Fitting an antibody to a Saccharomonospora UspA-like protein

An arginine extended from one strand of the target, a universal stress protein UspA-like protein from Saccharomonospora, and offered an antibody Fv both a charged tip for hydrogen bonds and a long stem to lean against. All structures and outcomes here were model predictions, so experiments might show something different.

Target sequence: MPGDTPTGGTIVVGIDGSPASRQALRWACFQAEITEASVLAMSVREESELLPGSEFALRQRGAWRDDDAVRAALHRDVGMVATSAPVRELVVTGEPADELLAAAADADLLVLGAHGYRALSTTPLGGVATECVRRAVCPLVLVPAAPAR

Starting Fv: VH: DVQLQESGPSLVKPSQTLSLTCSVTGDSRSRKSSSWIRKFPGNRLEYMGYVFGSVGADYNPSLKSRISITRDTSKNQYYLDLNSVTTEDTATYYCANFDVRYWGQGTLVTVSA VL: DIVLTQSPATLSVTPGNSVSLSCRASQSGTSKVHWYQQKSHESPRLLIKATSTLVSGIPSRFSGSGSGTDFTLSINSVETEDFGMYFCQQLHGNHITFGGGTKLEIK

Co-folded model of the target and the binder:
């Protein structure tokens, strides 16, 4: 029966410019082609907090950027994927896990890059992925950066 | 599939706010986003913006100072507000789904004194 | 920003002949071009997605090609039902931009 599989669903992919997030985007686009889903490629720009220098520290890692820079980076990453799946882009400001989970509430699948085997306490995907796993409201896929085998 | 239907006034006076509703029915999972496009006399199409769920909206920069697209999660309805209209905003207004594949039938809005 | 220029503005053709419609982007980029058809009193209909992928249910006489700044919609053996407006469309960043359209009409 046509339509028994969710056709026209939405896959949300979190993109922070890391190699893992780019692999997550490629994987999500491939899944969207197979399932005839659409992709929301989403980047979260962390808010400038009351802590002095937090924006500076993220900028030093390449994680924080002004709004135009985040939009341009997201567009470049999306454009590098050869896909026939529809991909829309969105940049929001807020806490990464909170915003990704809010988008996941209206999605069929959440896809994130994983950095779980990196024991670095400051990577957004380490903490972000962990929090999304704890609080997920839809199926969640974690995609590693490491090459296949 | 998804069905989309625009509704609202067909006549709006200059300087007022144009307000339209997009009602989305069909597959519950496809009802989470709405895009708005308008067609001017002379067949020129213009993308206005979209909203996804409750996380955010994105707008055409040429409209960003005047436009708001919002969602009522309890009714599966999306709202377009365009402030301070002029006769140049006379157009057929369409709502469409997330990937802009399915379009409503469109509603003509005339801005006239 | 990105401007999509479609040419010709009007194309007159006898049914049975083949035509090509041009869409030129003002910047080279990674964007994909989509093609829509709009007949009188109808909503736009997606024909081609991602430059060259034919949408399910669209007749095989339609095809798309192109790269860089130059994109083409081809219709082999135009049928009377094909007359109407054709628009190209692309995403640039988070914005959708449409071309000015080509009117395909009977000669």
């Amino acid at each position: 029966m046509p339509g028994d599989t969710p056709t026209g669903g939405t896959i949300v992919v979190g993109i922070d410019g890391s190699p893992a997030s780019r692999q997550a985007l490629r994987w999500a686009c491939f899944q969207a082609e197979i399932t005839e889903a659409s992709v929301l490629a989403m980047s979260v720009r962390e808010e400038s907090e009351l802590l002095p220098g937090s924006e500076f520290a993220l900028r030093q890692r390449g994680a924080w950027r002004d709004d135009d820079a985040v939009r341009a980076a997201l567009h470049r990453d999306v454009g590098m994927v050869a896909t026939s799946a529809p991909v829309r882009e969105l940049v929001v400001t807020g806490e990464p896990a909170d915003e990704l989970l809010a988008a996941a509430a209206d999605a069929d699948l959440l896809v994130l890059g994983a950095h779980g085997y990196r024991a670095l306490s400051t990577t957004p995907l380490g903490g972000v992925a962990t929090e999304c796993v704890r609080r997920a409201v839809c199926p969640l896929v974690l995609v590693p950066a490491a090459p296949a085998r | 599939d998804v069905q989309l239907q625009e509704s609202g006034p067909s006549l709006v006076k200059p300087s007022q706010t144009l307000s339209l509703t997009c009602s989305v029915t069909g597959d519950s999972r496809s009802r989470k986003s709405s895009s708005w496009i308008r067609k001017f006399p002379g067949n020129r199409l213009e993308y206005m913006g979209y909203v996804f769920g409750s996380v955010g909206a994105d707008y055409n920069p040429s409209l960003k100072s005047r436009i708001s697209i919002t969602r009522d999660t309890s009714k599966n309805q999306y709202y377009l507000d365009l402030n301070s209209v002029t006769t140049e905003d006379t157009a057929t207004y369409y709502c469409a789904n997330f990937d802009v594949r399915y379009w409503g039938q469109g509603t003509l809005v005339t801005v006239s004194a | 920003d990105i401007v999509l220029t479609q040419s010709p503005a009007t194309l007159s053709v006898t049914p049975g002949n083949s035509v090509s419609l041009s869409c030129r982007a003002s910047q080279s980029g990674t964007s994909k071009v989509h093609w829509y058809q709009q007949k009188s009193h109808e909503s736009p209909r997606l024909l081609i997605k991602a430059t060259s992928t034919l949408v399910s249910g669209i007749p095989s006489r339609f095809s798309g090609s192109g790269s860089g700044t130059d994109f083409t919609l081809s219709i082999n053996s135009v049928e009377t039902e094909d007359f109407g407006m054709y628009f190209c469309q692309q995403l640039h960043g988070n914005h959708i931009t449409f071309g000015g359209g080509t009117k395909l009409e009977i000669k």

Numbering ran sequentially along each chain, and binder residues are marked VH or VL. The arginine, target Arg88, began with hydrogen bonds to VH Ser35, VH Tyr47 and the backbone of VH Phe98. Nearby, VH Phe52 lay against target Thr10, Val12, Leu40, Ala103 and Asp106. Each design was built on the current lead, initially this Fv, and compared with it.

The first design put proline in place of VH Val100, which grazed target Arg88, and asparagine in place of VL Thr30, which grazed target Gly79. Under these swaps, predicted binding was worse, and both were dropped. Neither new residue held a steady contact, and VH Ser35 lost its hydrogen bond to Arg88. Proline may have distorted the third VH loop, though its effect was not isolated.

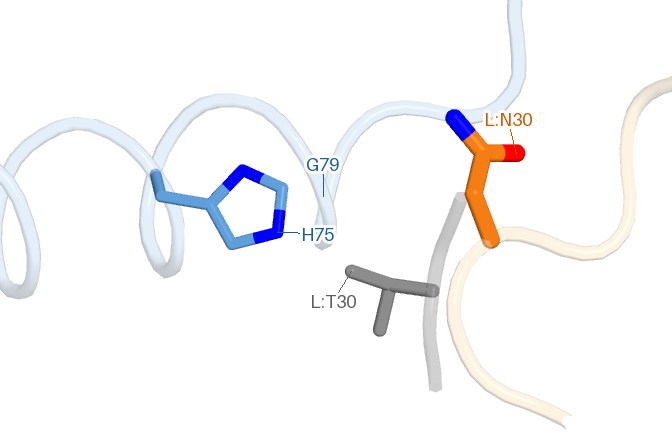
Asparagine in place of VL Thr30 near target His75 and Gly79, with the old side chain gray, the new one orange and target residues blue. Dashes in these pictures mark polar contacts in a single prediction; a bond that most other predictions lack is treated as absent in the text.

Asparagine in place of VL Thr30 was then paired with lysine in place of VH Arg29, which rested against target Asp108. Predicted affinity was essentially unaltered, and the lead stayed. Lysine hydrogen-bonded to the backbone of target Ala107, while asparagine still brushed Gly79. Both positions seemed tolerant, making the proline the likelier cause of the previous loss.

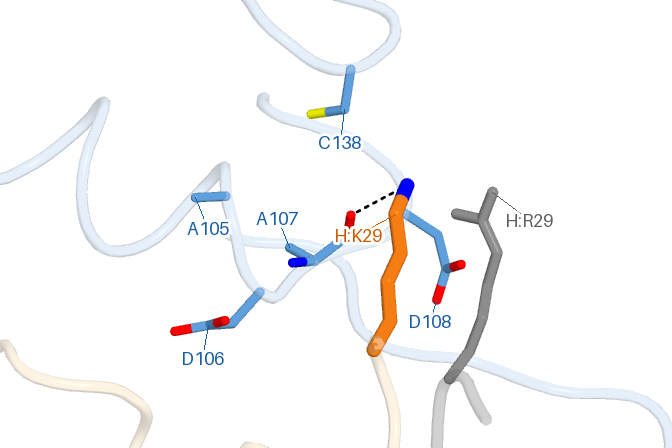
Lysine in place of VH Arg29, beside target Asp106, Ala107 and Asp108.

Next came phenylalanine in place of VH Asp99, which hydrogen-bonded to target Ser38 and touched Pro86. Relative to the current lead, modelled binding deteriorated, so aspartate stayed. The ring reached target Ser38, Val39, Pro86 and Arg88, but could not make the hydrogen bond, and VH Phe98 lost touch with Ser38 and Val39. The newcomer probably competed with its neighbor for the same surface.

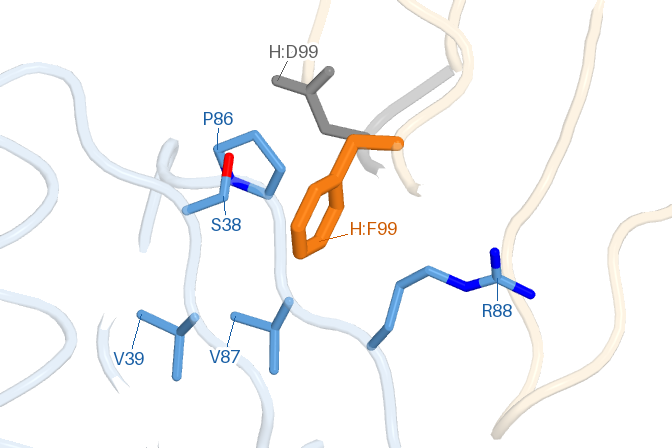
Phenylalanine in place of VH Asp99, with target Ser38, Val39, Pro86 and Arg88.

Another design had proline in place of VL Lys32, which skimmed target Val81, Ala82 and Thr83. Its predicted binding was judged better, and it became the current lead. Proline settled against target Ser84, and VL Lys49 gained a salt bridge to target Glu36. A compact, rigid residue may have let VL sit more snugly against this target loop.

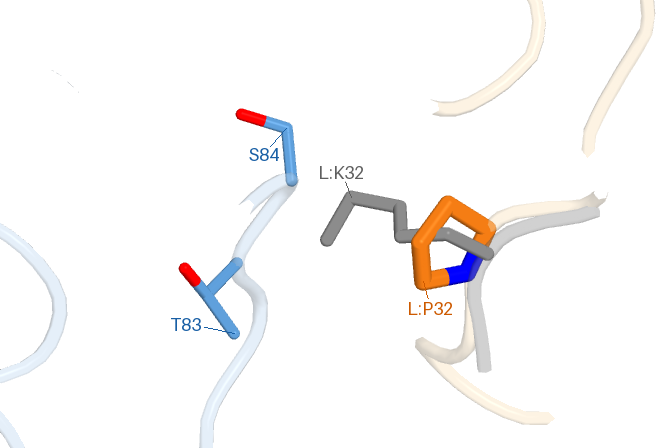
Proline in place of VL Lys32 near target Thr83 and Ser84, with the old binder laid onto the new pose.

Tyrosine in place of VH Lys32 followed, together with leucine in place of VL Thr30. In the current lead, the lysine formed a salt bridge with target Asp106, while the threonine hydrogen-bonded to the backbone of target Gly79 and touched Ala82. With these swaps, binding was predicted to be worse, and neither was kept. Both replacements lacked steady contacts. Larger, greasier side chains may have fitted these edges poorly, but their effects could not be separated.

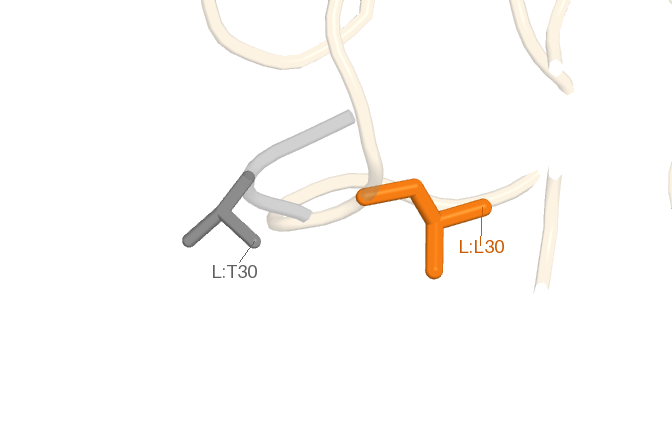
Leucine in place of VL Thr30, with the old binder laid onto the new pose and no target residue close enough to draw.

The next design used lysine in place of VL Ser31, which had no steady contact, and aspartate in place of VL His92, which hydrogen-bonded to the backbone of target Val78. Expected affinity improved, and both swaps entered the lead. Lysine brushed target Val78, Gly79 and Val81, aspartate brushed target His75, and VL His95 now leaned on His75 too. Such light contacts did not clearly explain the gain or show which swap supplied it.

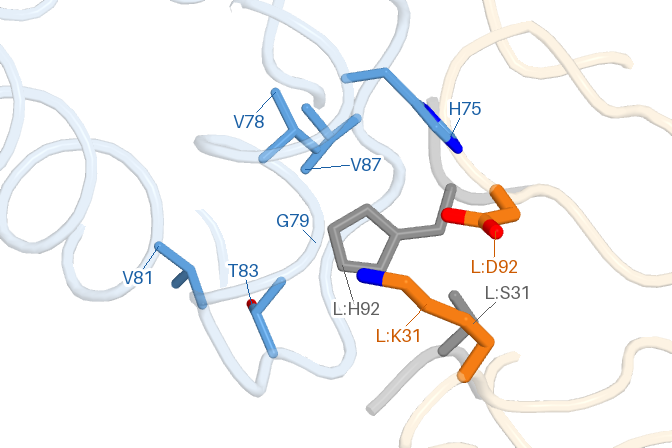
Aspartate in place of VL His92 and lysine in place of VL Ser31, near target His75, Val78, Gly79 and Val81.

Leucine in place of VH Phe98 was tried with serine in place of VL Lys31. The ring had covered target Ser38, Val39, Leu40 and Arg88, and the lysine had only its glancing contacts. Modelled binding deteriorated sharply, and the design was set aside. Leucine held on to Arg88 alone, serine had no steady partner, and VH Asp99 lost its bond to Ser38. Leucine was probably too small to span these strands, although undoing the lysine may also have mattered.

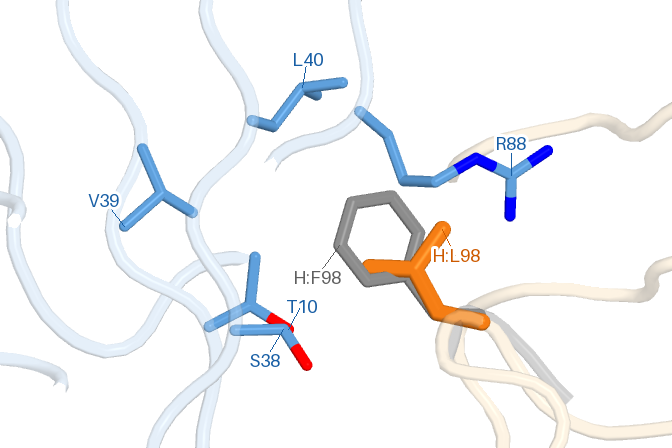
Leucine in place of VH Phe98, facing target Ser38, Val39, Leu40 and Arg88.

Then came valine in place of VL Ala50, which sat against target Ser84, and serine in place of VL Gly93, which skimmed target Val87, Arg88 and Glu89. This variant was judged worse in predicted binding and was dropped. Serine gained a hydrogen bond to Glu89, but valine only grazed Ser84. The bond from VH Asp99 to target Ser38 vanished, as did the contact of VL His95 with target His75. Added bulk may have nudged the Fv out of position.

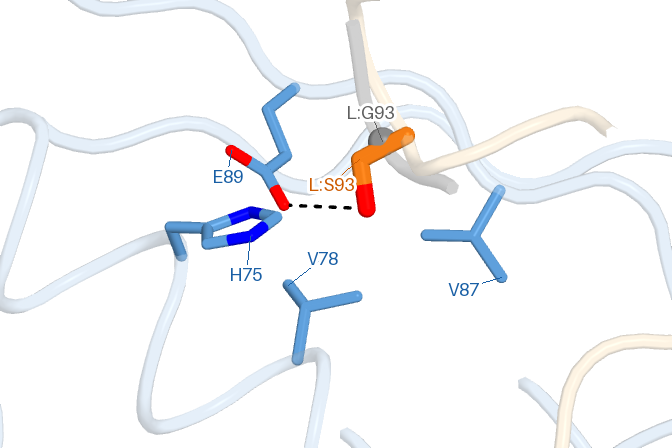
Serine in place of VL Gly93, near target His75, Val87 and Glu89.

A further design placed asparagine in place of VL Ala50, the neighbor of target Ser84, and isoleucine in place of VL Leu91, which lay against target Pro86 and Arg88. Under this pair, computed binding was worse, leaving the lead unchanged. Asparagine kept the Ser84 contact, but isoleucine lost Pro86, and VH Asp99 again let go of target Ser38. Branching near the backbone may have suited position 91 poorly, or position 50 may have needed to stay small.

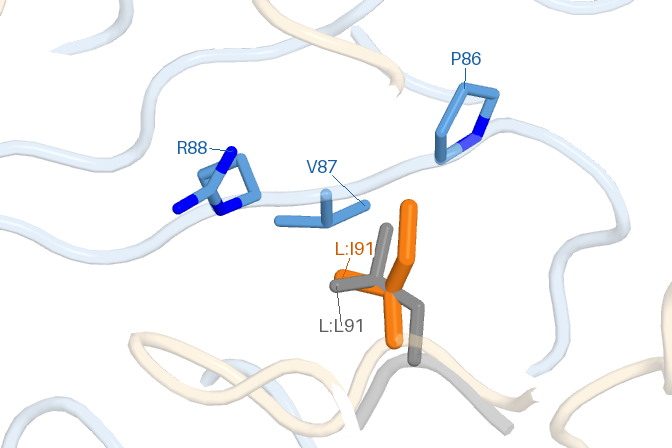
Isoleucine in place of VL Leu91, beside target Pro86, Val87 and Arg88.

The next design combined tyrosine in place of VH Phe52, leucine in place of VH Gly56 and tyrosine in place of VL Pro32. The phenylalanine occupied its original patch, the glycine grazed target Leu90 and Val92, and the proline grazed target Thr83. Predicted affinity was severely compromised, and none was kept. VH Tyr52 hydrogen-bonded to the backbone of target Asp106 and Ala107 but lost Val12. Leucine reached target Leu90 and Ala103, and VL Tyr32 bonded to the Thr83 backbone. Meanwhile, VH Ser35 and VH Tyr50 lost their hydrogen bonds to target Arg88 and Glu89, respectively. The new contacts apparently came at the expense of the central fit.

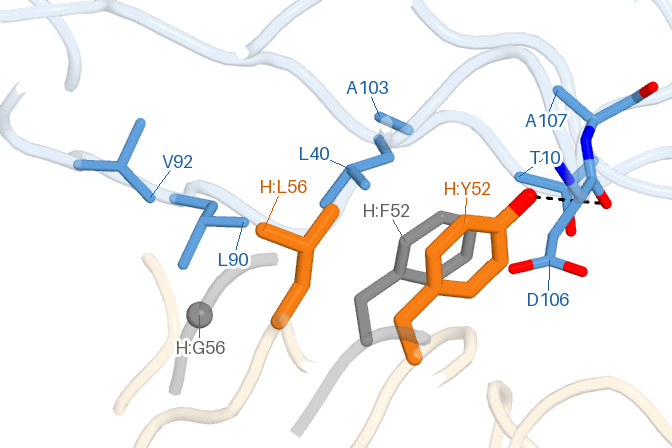
Tyrosine in place of VH Phe52 and leucine in place of VH Gly56, with target Val12, Leu40, Leu90, Ala103 and Asp106.

Tryptophan in place of VH Arg29, which touched target Asp108, came with arginine in place of VL Lys31, which brushed target Val78, Gly79 and Val81. Modelled binding remained about the same, so the lead stood. Tryptophan skimmed target Thr7, Gly8, Gly9 and Asp108, while arginine hydrogen-bonded to the backbone of Val78 and Val81. These peripheral positions probably had room for varied side chains.

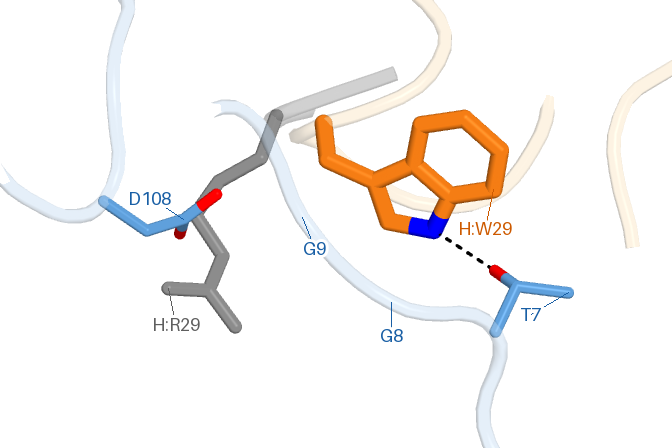
Tryptophan in place of VH Arg29, near target Thr7, Gly8, Gly9 and Asp108.

Another design used lysine in place of VH Arg29, methionine in place of VH Phe52 and alanine in place of VL His95. The old residues touched target Asp108, the patch around Val12 and Leu40, and His75, respectively. Its predicted binding was judged far worse, and it was discarded. Lysine made a salt bridge to Asp108, alanine had no steady contact, and methionine retained only target Leu40 and Asp106. Since this lysine had been tolerated earlier, the missing phenyl ring was a likely cause, perhaps compounded by the alanine.

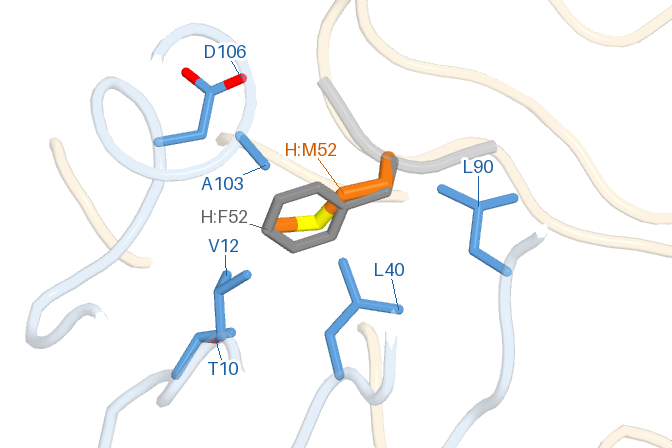
Methionine in place of VH Phe52, facing target Thr10, Val12, Leu40, Ala103 and Asp106.

Next were threonine in place of VH Lys32, tryptophan in place of VH Tyr50 and phenylalanine in place of VH Gly53. The lysine touched target Asp106 and the glycine grazed it, while the tyrosine lay along target Arg88 and bonded to the Glu89 backbone. With these swaps, expected binding was worse, and the lead held. Tryptophan lay against target Leu40 and Arg88 without that hydrogen bond. Threonine and the new phenylalanine both touched Asp106, but VH Phe52 lost contact with it and VH Arg71 lost its salt bridge to it. Crowding around the aspartate may have contributed.

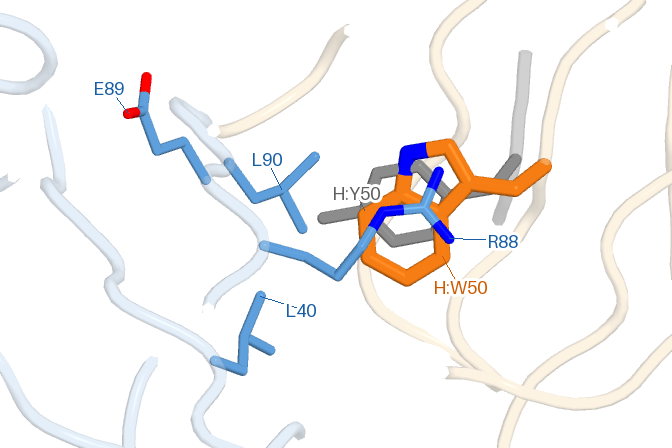
Tryptophan in place of VH Tyr50, with target Leu40, Arg88, Glu89 and Leu90.

Histidine in place of VH Ser30 was combined with glycine in place of VH Lys32 and asparagine in place of VH Ser54. Ser30 had no steady contact, Lys32 touched target Asp106, and Ser54 grazed it. Predicted affinity improved, and this design became the lead. Histidine brushed target Gly8, the other two brushed Asp106, and VH Phe98 extended its reach to target Thr10. Removing the lysine side chain may have let the loops settle closer, though no swap was isolated.

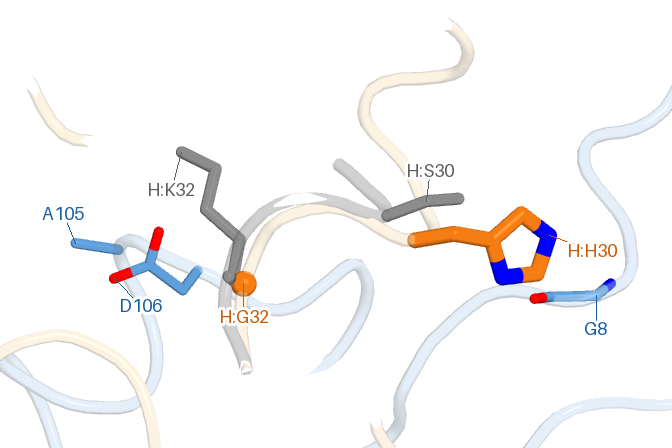
Glycine in place of VH Lys32 and histidine in place of VH Ser30, near target Gly8, Ala105 and Asp106.

That design was the best overall, with a confidently modelled interface and far better predicted binding than the start. It carried His30, Gly32 and Asn54 in VH, and Lys31, Pro32 and Asp92 in VL.

Final Fv: VH: DVQLQESGPSLVKPSQTLSLTCSVTGDSRHRGSSSWIRKFPGNRLEYMGYVFGNVGADYNPSLKSRISITRDTSKNQYYLDLNSVTTEDTATYYCANFDVRYWGQGTLVTVSA VL: DIVLTQSPATLSVTPGNSVSLSCRASQSGTKPVHWYQQKSHESPRLLIKATSTLVSGIPSRFSGSGSGTDFTLSINSVETEDFGMYFCQQLDGNHITFGGGTKLEIK

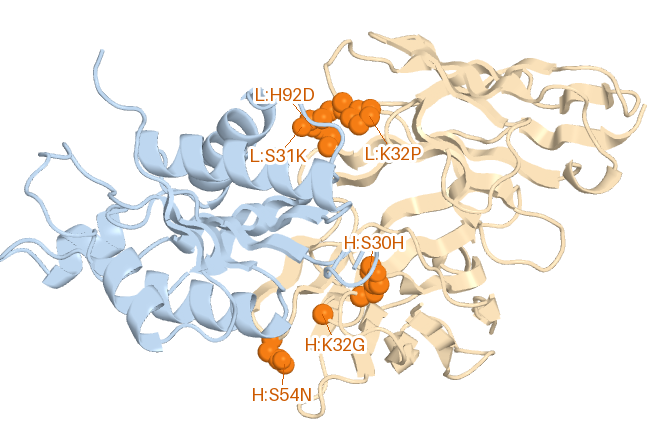
The final complex, with the target pale blue, the binder pale orange and side chains that differ from the start as orange spheres.

For this target, the predictions favored phenylalanine at VH 52 and VH 98, covering the largely nonpolar surface around target Val12 and Leu40. They favored keeping VH Ser35, Tyr47 and Tyr50 and VL Leu91 around target Arg88, with VH Asp99 bonded to target Ser38. Salt bridges framed this center, joining VH Asp58 to target Arg71, VH Arg71 to target Asp106, and VL Lys49 to target Glu36. Compact residues were preferred at VH 32, VL 32 and VL 50, while VH 29 accepted variety. Although most swaps were tested in groups, the predictions argued against replacing either central ring, crowding its neighbors, or gaining peripheral contacts at the cost of central hydrogen bonds.